# Nanobody substitutions at the interface with a HicB family antitoxin

The target was a type II toxin-antitoxin system HicB family antitoxin from Chloroflexota.

Target sequence: MPMELSLEEHLAVPYRLVMESFEDVDGEWRRRASYPELPGCTVVGDSAVDVIDELDLLREQLIQQMFESGTPVPIPRPPLRSRPPILDEARLGFVKYLLEKGAISEHENG

Starting nanobody (VHH), numbered sequentially along the chain: DVQLVESGGGLVQPGGSLRLSCAASESIASLRQIAWYRQGPGEQRELVAVIFKGRGTYYADSVKGRFTISRDNAKNMVYLLMSNLRPEDTAVYYCNRSILGPWGQGTQVTVSS

The two are predicted to dock like this:
């Protein structure tokens, strides 16, 4: 029996989130965020919070396009039943607050 | 309540260019994304391009390098500049602010040799 997901279920599939900082050609440090398990789903920008928000919006658009076109949407894990993946506005707001207050900084080490 | 109205479609020869406009009834500066879709004859609607509030963009592979999406927050406009047009670009083009949002009437683009 095939595991055919509805669009709503596909939108609830959690993907691995990767974010990194890099030095651009102008010497400024920028962020790249991606869902590597979803082809083409990558955003680059100056603000970590904006980049993650934009990445999630891009995720939704790409999933809808693949679903409507009949292209298989990657399902690396089962869809979440109770919450969307990782983008809790309260948590994103708190990270943004800490960055604005200088309580945390982004560093290039692991 | 923001309404988006498409315009700028028309008949153009292959290799030609056309600029579509998406006019907003109110400020677009706070909109997180605005996207263009298209639907060709007998085809399903497909995502063409997205522009985000943070100015990131996305393009479908079929239009990369030929189409450019832009926004002008002062004029409350989003544009799709289409270059090197091909007959397969013939479609009704729609703009919207959400993948779940209502669809407008669209604007027809016809590329005919």
């Amino acid at each position: 029996m095939p595991m055919e997901l509805s669009l709503e279920e596909h939108l609830a599939v959690p993907y691995r989130l990767v974010m990194e900082s890099f030095e651009d050609v102008d010497g400024e440090w920028r962020r790249r965020a991606s869902y590597p398990e979803l082809p083409g789903c990558t955003v680059v920008g100056d603000s970590a919070v904006d980049v993650i928000d934009e990445l999630d919006l891009l995720r939704e658009q790409l999933i809808q396009q693949m679903f409507e076109s009949g292209t298989p949407v990657p399902i690396p894990r089962p869809p979440l039943r109770s919450r969307p993946p990782i983008l809790d506005e309260a948590r994103l707001g708190f990270v943004k607050y800490l960055l604005e207050k200088g309580a945390i900084s982004e560093h290039e080490n692991g | 309540d923001v309404q988006l109205v498409e315009s700028g479609g028309g008949l153009v020869q292959p290799g030609g260019s056309l600029r579509l406009s998406c006019a907003a009834s109110e400020s677009i500066a706070s909109l997180r994304q605005i996207a263009w879709y298209r639907q060709g004859p007998g085809e399903q609607r497909e995502l063409v391009a997205v522009i985000f509030k943070g100015r990131g963009t996305y393009y479908a592979d079929s239009v990369k390098g030929r189409f450019t999406i832009s926004r002008d927050n002062a004029k409350n406009m989003v544009y799709l500049l289409m270059s090197n047009l091909r007959p397969e670009d013939t479609a009704v083009y729609y703009c919207n602010r959400s993948i779940l949002g209502p669809w407008g009437q669209g604007t027809q683009v016809t590329v005919s040799s």

All structures and binding effects described here were predicted by computation, not measured experimentally.

## R32T and Y58K

In the starting binder, the initial reference, R32 in CDR1 formed a salt bridge with target D53 and packed against target L57. Binder Y58 in CDR2 rested on target L58 and L62. Together, R32T and Y58K were predicted to be deleterious. No reliable pose emerged, but losing the salt bridge or aromatic packing may have contributed.

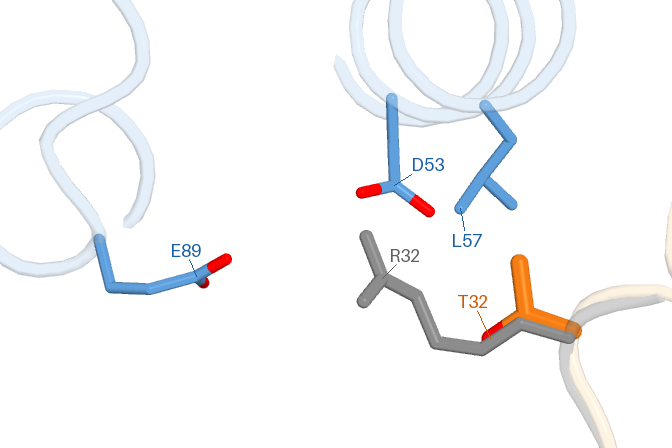
R32T overlaid on the reference pose near target D53 and L57, with the old side chain gray, the new orange and target residues blue. Dashes in these pictures mark polar contacts in a single prediction; the text follows the consensus of the predictions, so the two can differ.

## R32N, F52D and G56A

This design replaced binder R32, the partner of target D53; binder F52, which lay against target E54, L57 and L58; and binder G56, which grazed target E54. It was computed to be strongly unfavorable. Its placement was uncertain, although aspartate would plausibly suit neither the leucines nor the neighboring glutamate.

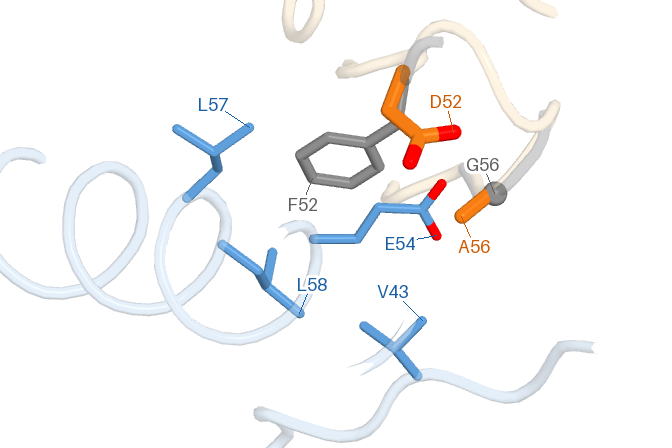
F52D and G56A overlaid on the reference pose near target V43, E54, L57 and L58.

## F52H and R55Y

F52H changed the ring covering target E54, L57 and L58, while R55Y replaced an arginine that scarcely reached target E54. The pair was predicted to be highly deleterious. No dependable complex was obtained; the more polar histidine may have matched the leucine surface poorly.

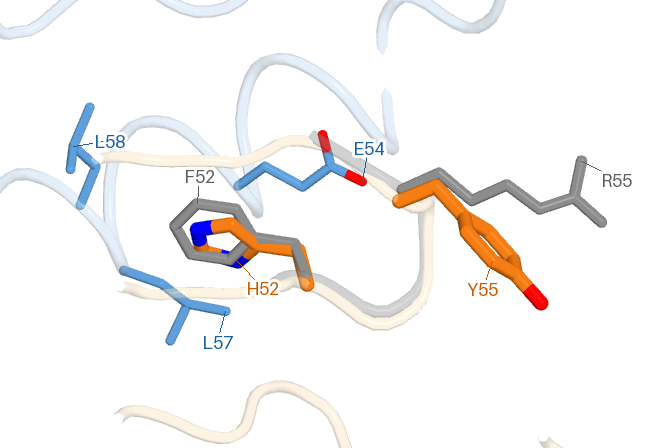
F52H and R55Y overlaid on the reference pose near target E54, L57 and L58.

## R32M, Y58V and I99T

Binder R32 had contacted target D53 and L57, binder Y58 target L58 and L62, and binder I99 in CDR3 target Q61 and Q64. Replacing all three was computed to be unfavorable. Without a reliable pose, the effect could not be traced to any one site.

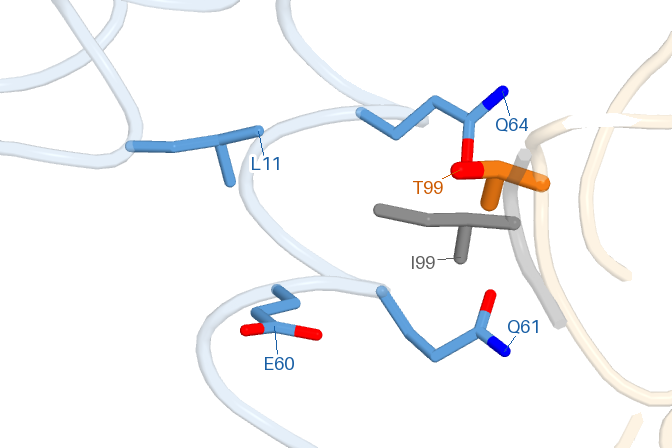
I99T overlaid on the reference pose near target Q61 and Q64.

## R55G and Y58S

Two CDR2 side chains were trimmed: R55, marginally in contact with target E54, and Y58, seated on target L58 and L62. The design was predicted to be strongly beneficial and became the reference.

Binder S58 hydrogen-bonded to the backbone of target T42, and binder G55 lightly touched target V44 and E54. Binder T57 gained a backbone-to-backbone hydrogen bond with target V44, while binder I99 lost its packing on target Q64. Removing bulk probably let CDR2 settle along the target strand, though neither substitution was tested alone.

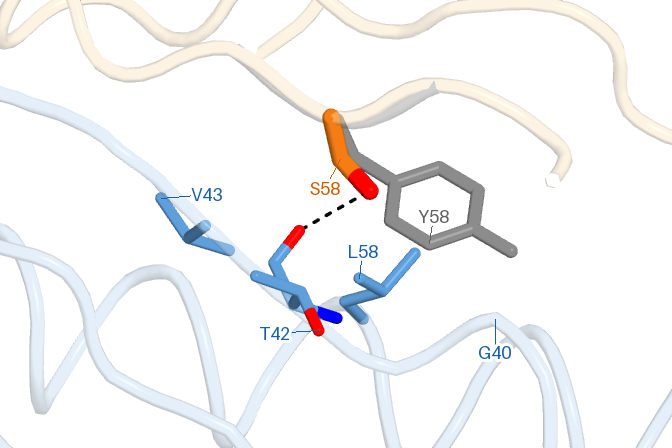
Y58S near target T42, V43 and L58, with the previous binder overlaid on the new pose.

## G56D and Y59L

Binder G56 now skimmed target V43, V44, G45 and E54, and binder Y59 just reached target G40. Substituting both was computed to be highly unfavorable. The pose was unresolved, but aspartate may have crowded the strand or been repelled by target E54.

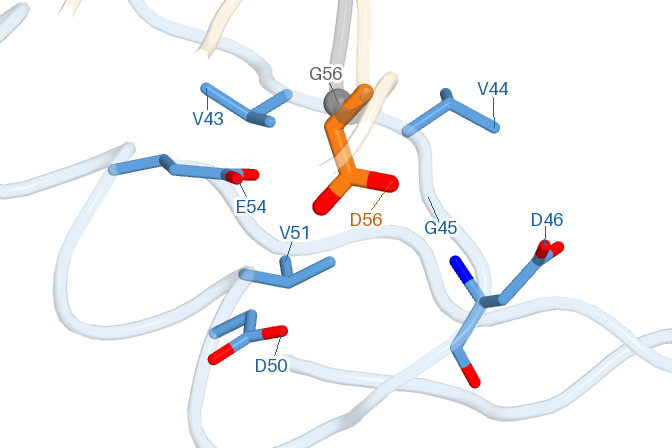
G56D overlaid on the reference pose near target V43, V44, G45 and E54.

## G56K and L100Y

G56K replaced the same glycine beside the target strand, and L100Y replaced a CDR3 leucine in slight contact with target Q64 and E68. A strongly deleterious effect was predicted, with no reliable pose. Since lysine could complement target E54, lack of room seemed a likelier problem than charge, although L100Y may also have contributed.

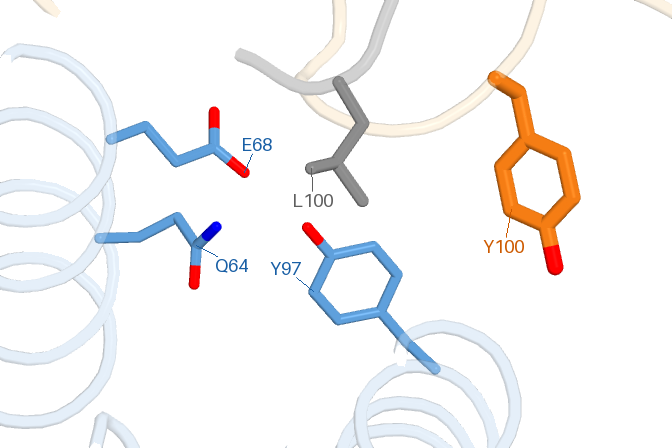
L100Y overlaid on the reference pose near target Q64, E68 and Y97.

## R32W and T57V

In this reference, binder R32 lay against target L57 and formed a salt bridge with target D88, while binder T57 paired its backbone with target V44. The double substitution was computed to be strongly unfavorable. It could not be placed confidently; losing the arginine's charge or adding a bulky indole were possible causes.

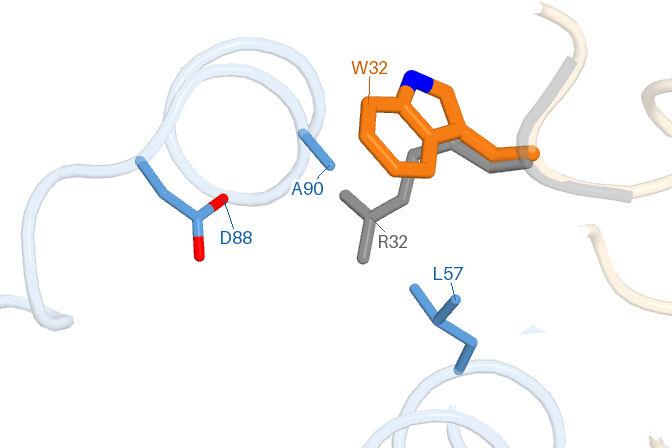
R32W overlaid on the reference pose near target L57, D88 and A90.

## G54F and L100F

Phenylalanine replaced binder G54, whose backbone hydrogen-bonded to target E54, and binder L100, which brushed target Q64 and E68. The design was predicted to be highly deleterious. Binder F54 packed against target D50 and binder F100 against target Q64, but the backbone bond was absent. The added packing apparently did not compensate for disturbing the CDR2 loop.

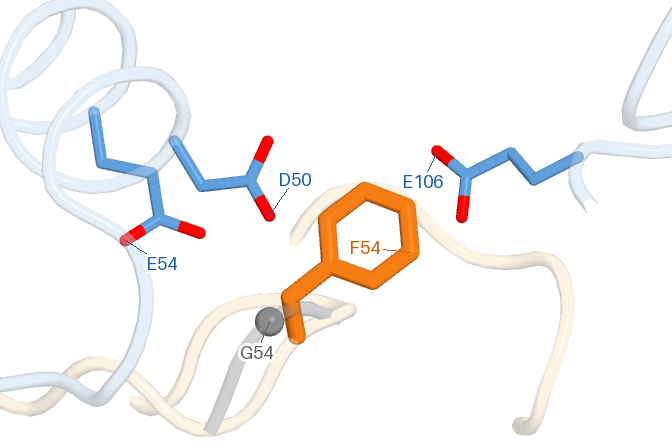
G54F with target D50, E54 and E106.

## G56I and L100I

Isoleucine replaced binder G56, adjacent to the target strand and E54, and binder L100, at the edge of target Q64 and E68. This pair was computed to be strongly unfavorable. No trustworthy pose resulted, consistent with too little space for a branched side chain at binder position 56.

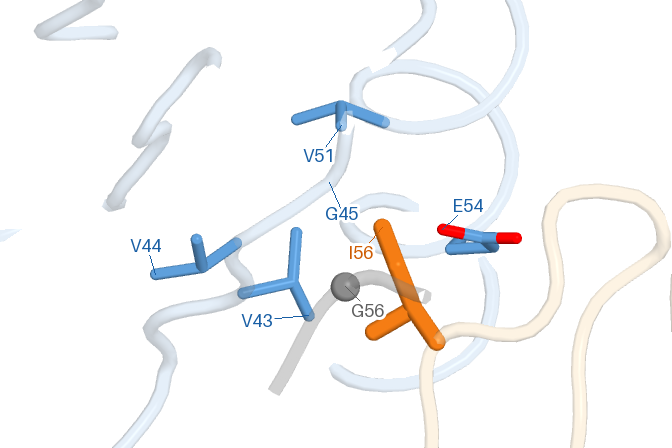
G56I with target V43, V44, G45 and E54.

## T57L and L100N

Binder T57 had bonded to target V44 through its backbone, whereas binder L100 had only grazed target Q64 and E68. Their substitution was predicted to be beneficial, and both changes were carried forward. Binder L57 kept the backbone bond, and binder N100 gained a hydrogen bond to target Q64. An amide plausibly suited this polar patch, although leucine may also have helped.

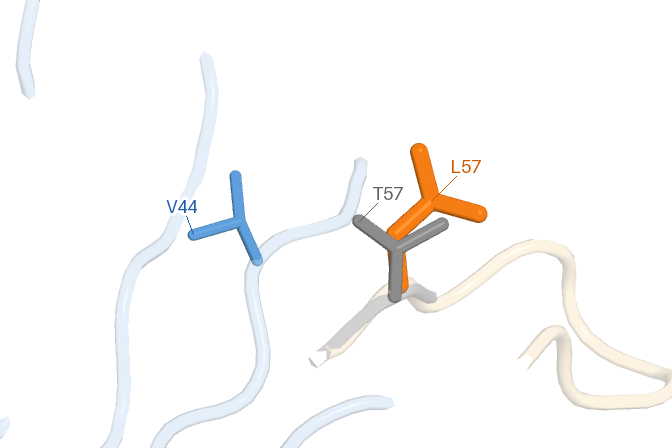
T57L with target V44.

## G56K and L57A

This design altered binder G56, lightly touching target V43, V44, G45 and E54, and binder L57, the backbone partner of target V44. It was computed to be highly unfavorable and gave no reliable pose. Both designs containing G56K had thus fared poorly, suggesting that the glycine mattered.

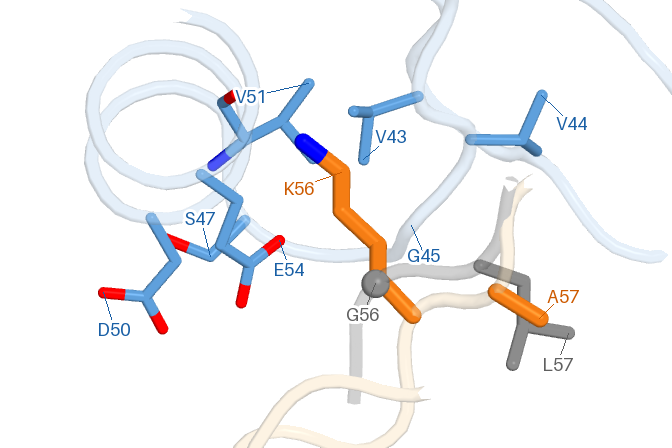
G56K and L57A overlaid on the reference pose near target V43, V44, G45 and E54.

## Q33M and S58Y

Binder Q33 in CDR1 had hydrogen-bonded to target Q61, and binder S58 to the backbone of target T42. Introducing methionine and restoring tyrosine was predicted to be deleterious.

Binder M33 packed against target Q61, and binder Y58 and F52 against target L58. Binder R32 regained its salt bridge to target D53, and the binder I99 backbone bonded to target Q61. However, binder F52 left target V43, and binder L57 lost its bond to target V44. Tyrosine probably held CDR2 away from the strand.

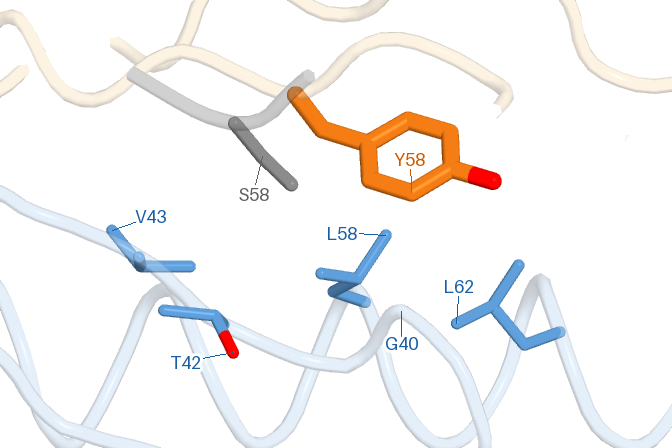
S58Y with target T42, V43, L58 and L62.

## G56D and S58Y

Both substituted residues faced the target strand, binder G56 near V43 to G45 and binder S58 bonded to T42. The combination was computed to be strongly unfavorable. Binder D56 pressed against the like-charged target E54, binder Y58 met target L58, and binder Q33 gained packing on target L57. Backbone bonds from binder G54 to target E54 and binder L57 to target V44 disappeared, suggesting that repulsion and bulk displaced CDR2.

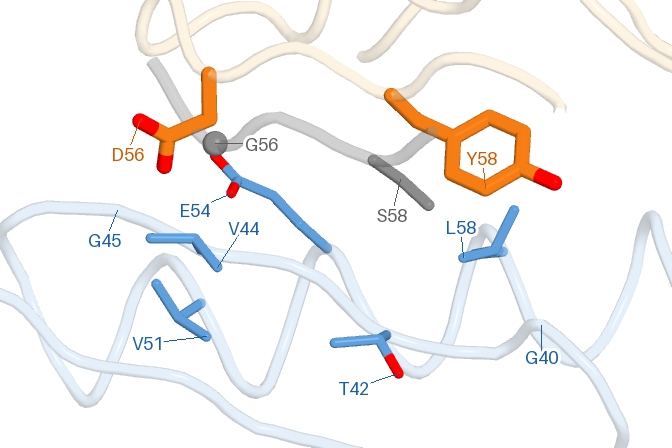
G56D and S58Y with target T42, V44, E54 and L58.

## F52A and S58T

Binder F52 had spanned target V43, E54 and L57, while binder S58 bonded to target T42. A highly deleterious effect was predicted for their replacement. The pose was uncertain, but because threonine retained a hydroxyl, losing the ring seemed the likelier cause; crowding by the added methyl was not excluded.

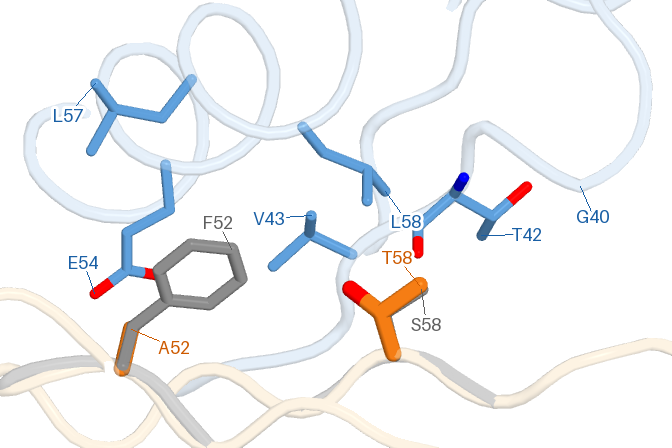
F52A and S58T overlaid on the reference pose near target T42, V43, E54 and L57.

## Q33M, L57I and S58A

Binder Q33, L57 and S58 had hydrogen-bonded to target Q61, V44 and T42, respectively. The triple substitution was computed to be favorable and became the reference.

Binder M33 packed against target L57 and Q61, binder I57 preserved the backbone bond, and binder A58 rested on target L58. Framework L47 gained contact with target L62, and the binder I99 backbone bonded to target Q61. The benefit probably came from adding nonpolar packing while keeping the strand pairing.

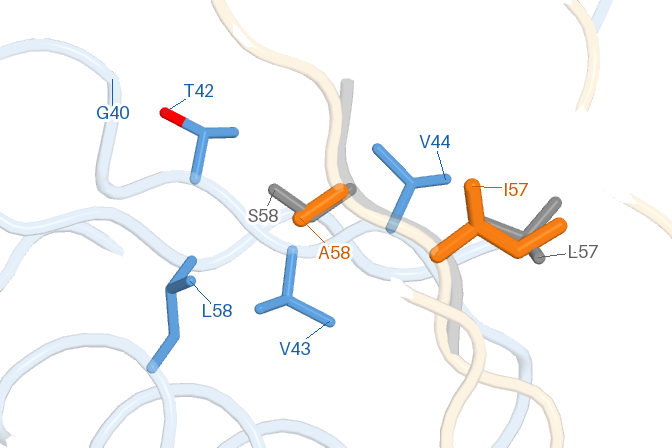
S58A and L57I with target T42, V43, V44 and L58.

## V50T and G54L

Binder V50 had made marginal contact with target L58, and the binder G54 backbone had bonded to target E54. The design was predicted to be deleterious. Binder T50 remained peripheral, while binder L54 kept the bond and added packing on target D50. These contacts did not explain the decline.

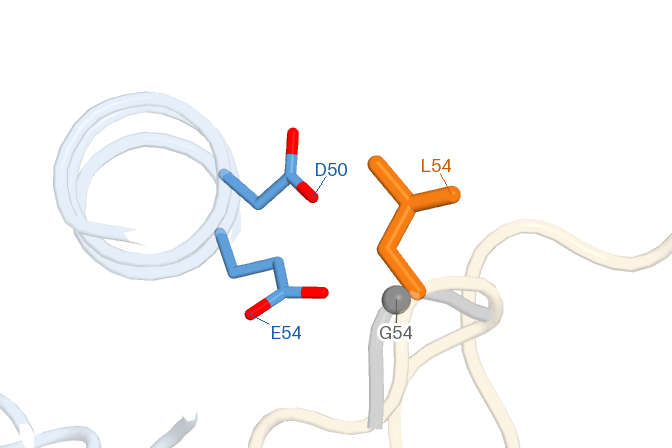
G54L with target D50 and E54.

## A58S and S98D

Binder A58 had packed against target L58, and binder S98 in CDR3 had scarcely touched target Q61. The substitutions were predicted to be roughly neutral, leaving the reference unchanged. Binder S58 recovered the bond to the target T42 backbone, and binder D98 stayed marginal. A small packing contact and a hydrogen bond appeared about interchangeable here.

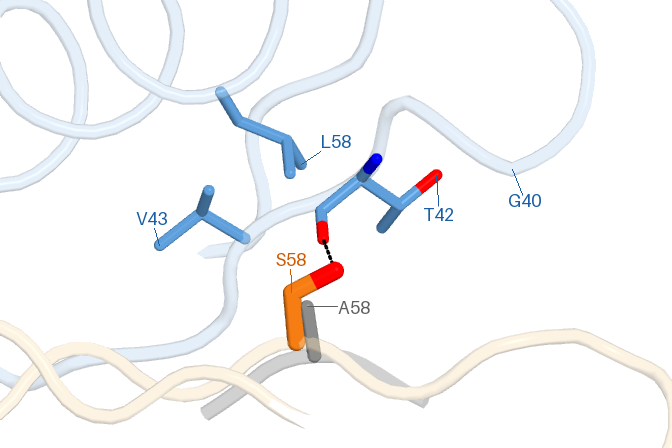
A58S with target T42, V43 and L58.

## Q33M, R55G, T57I, Y58A and L100N combined

The best design carried these five substitutions. It was computed to be far more favorable than the start, with a confidently modelled interface.

Final sequence: DVQLVESGGGLVQPGGSLRLSCAASESIASLRMIAWYRQGPGEQRELVAVIFKGGGIAYADSVKGRFTISRDNAKNMVYLLMSNLRPEDTAVYYCNRSINGPWGQGTQVTVSS

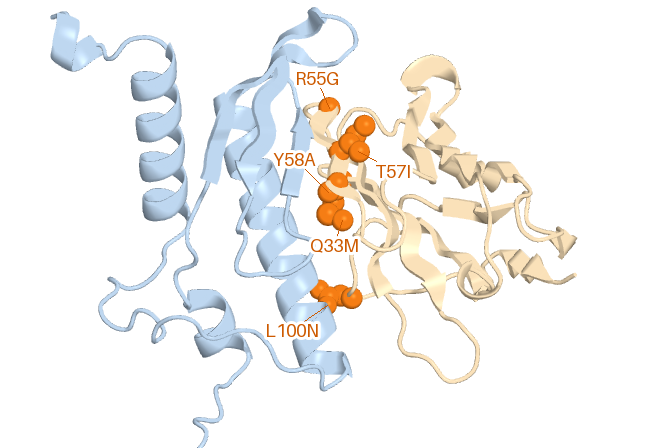
The final complex, with the target pale blue, the binder pale orange and side chains differing from the start as orange spheres.

The predictions favored a compact CDR2 lying along the target strand: glycines at binder positions 54 to 56, alanine or serine at 58, and isoleucine or leucine at 57, whose backbone paired with target V44. The backbones of binder G54 and G56 bonded to target E54, and the nonpolar ring of binder F52 bridged target V43, E54 and L57.

Along the target helix, the models favored long side chains at binder R32 and M33 over target L57, a hydrophobic binder I99 against target Q64 and Q65, and an amide at binder N100 for target Q64. Framework Y37 bonded to target Q61, framework L47 engaged target L62 and Q65, and framework Q44 met target S69.

The predictions disfavored designs that replaced binder R32 or F52, added side chains at 54 or 56, restored tyrosine at 58, or placed acidic groups beside target E54. Each preference was inferred from substitutions made in combination.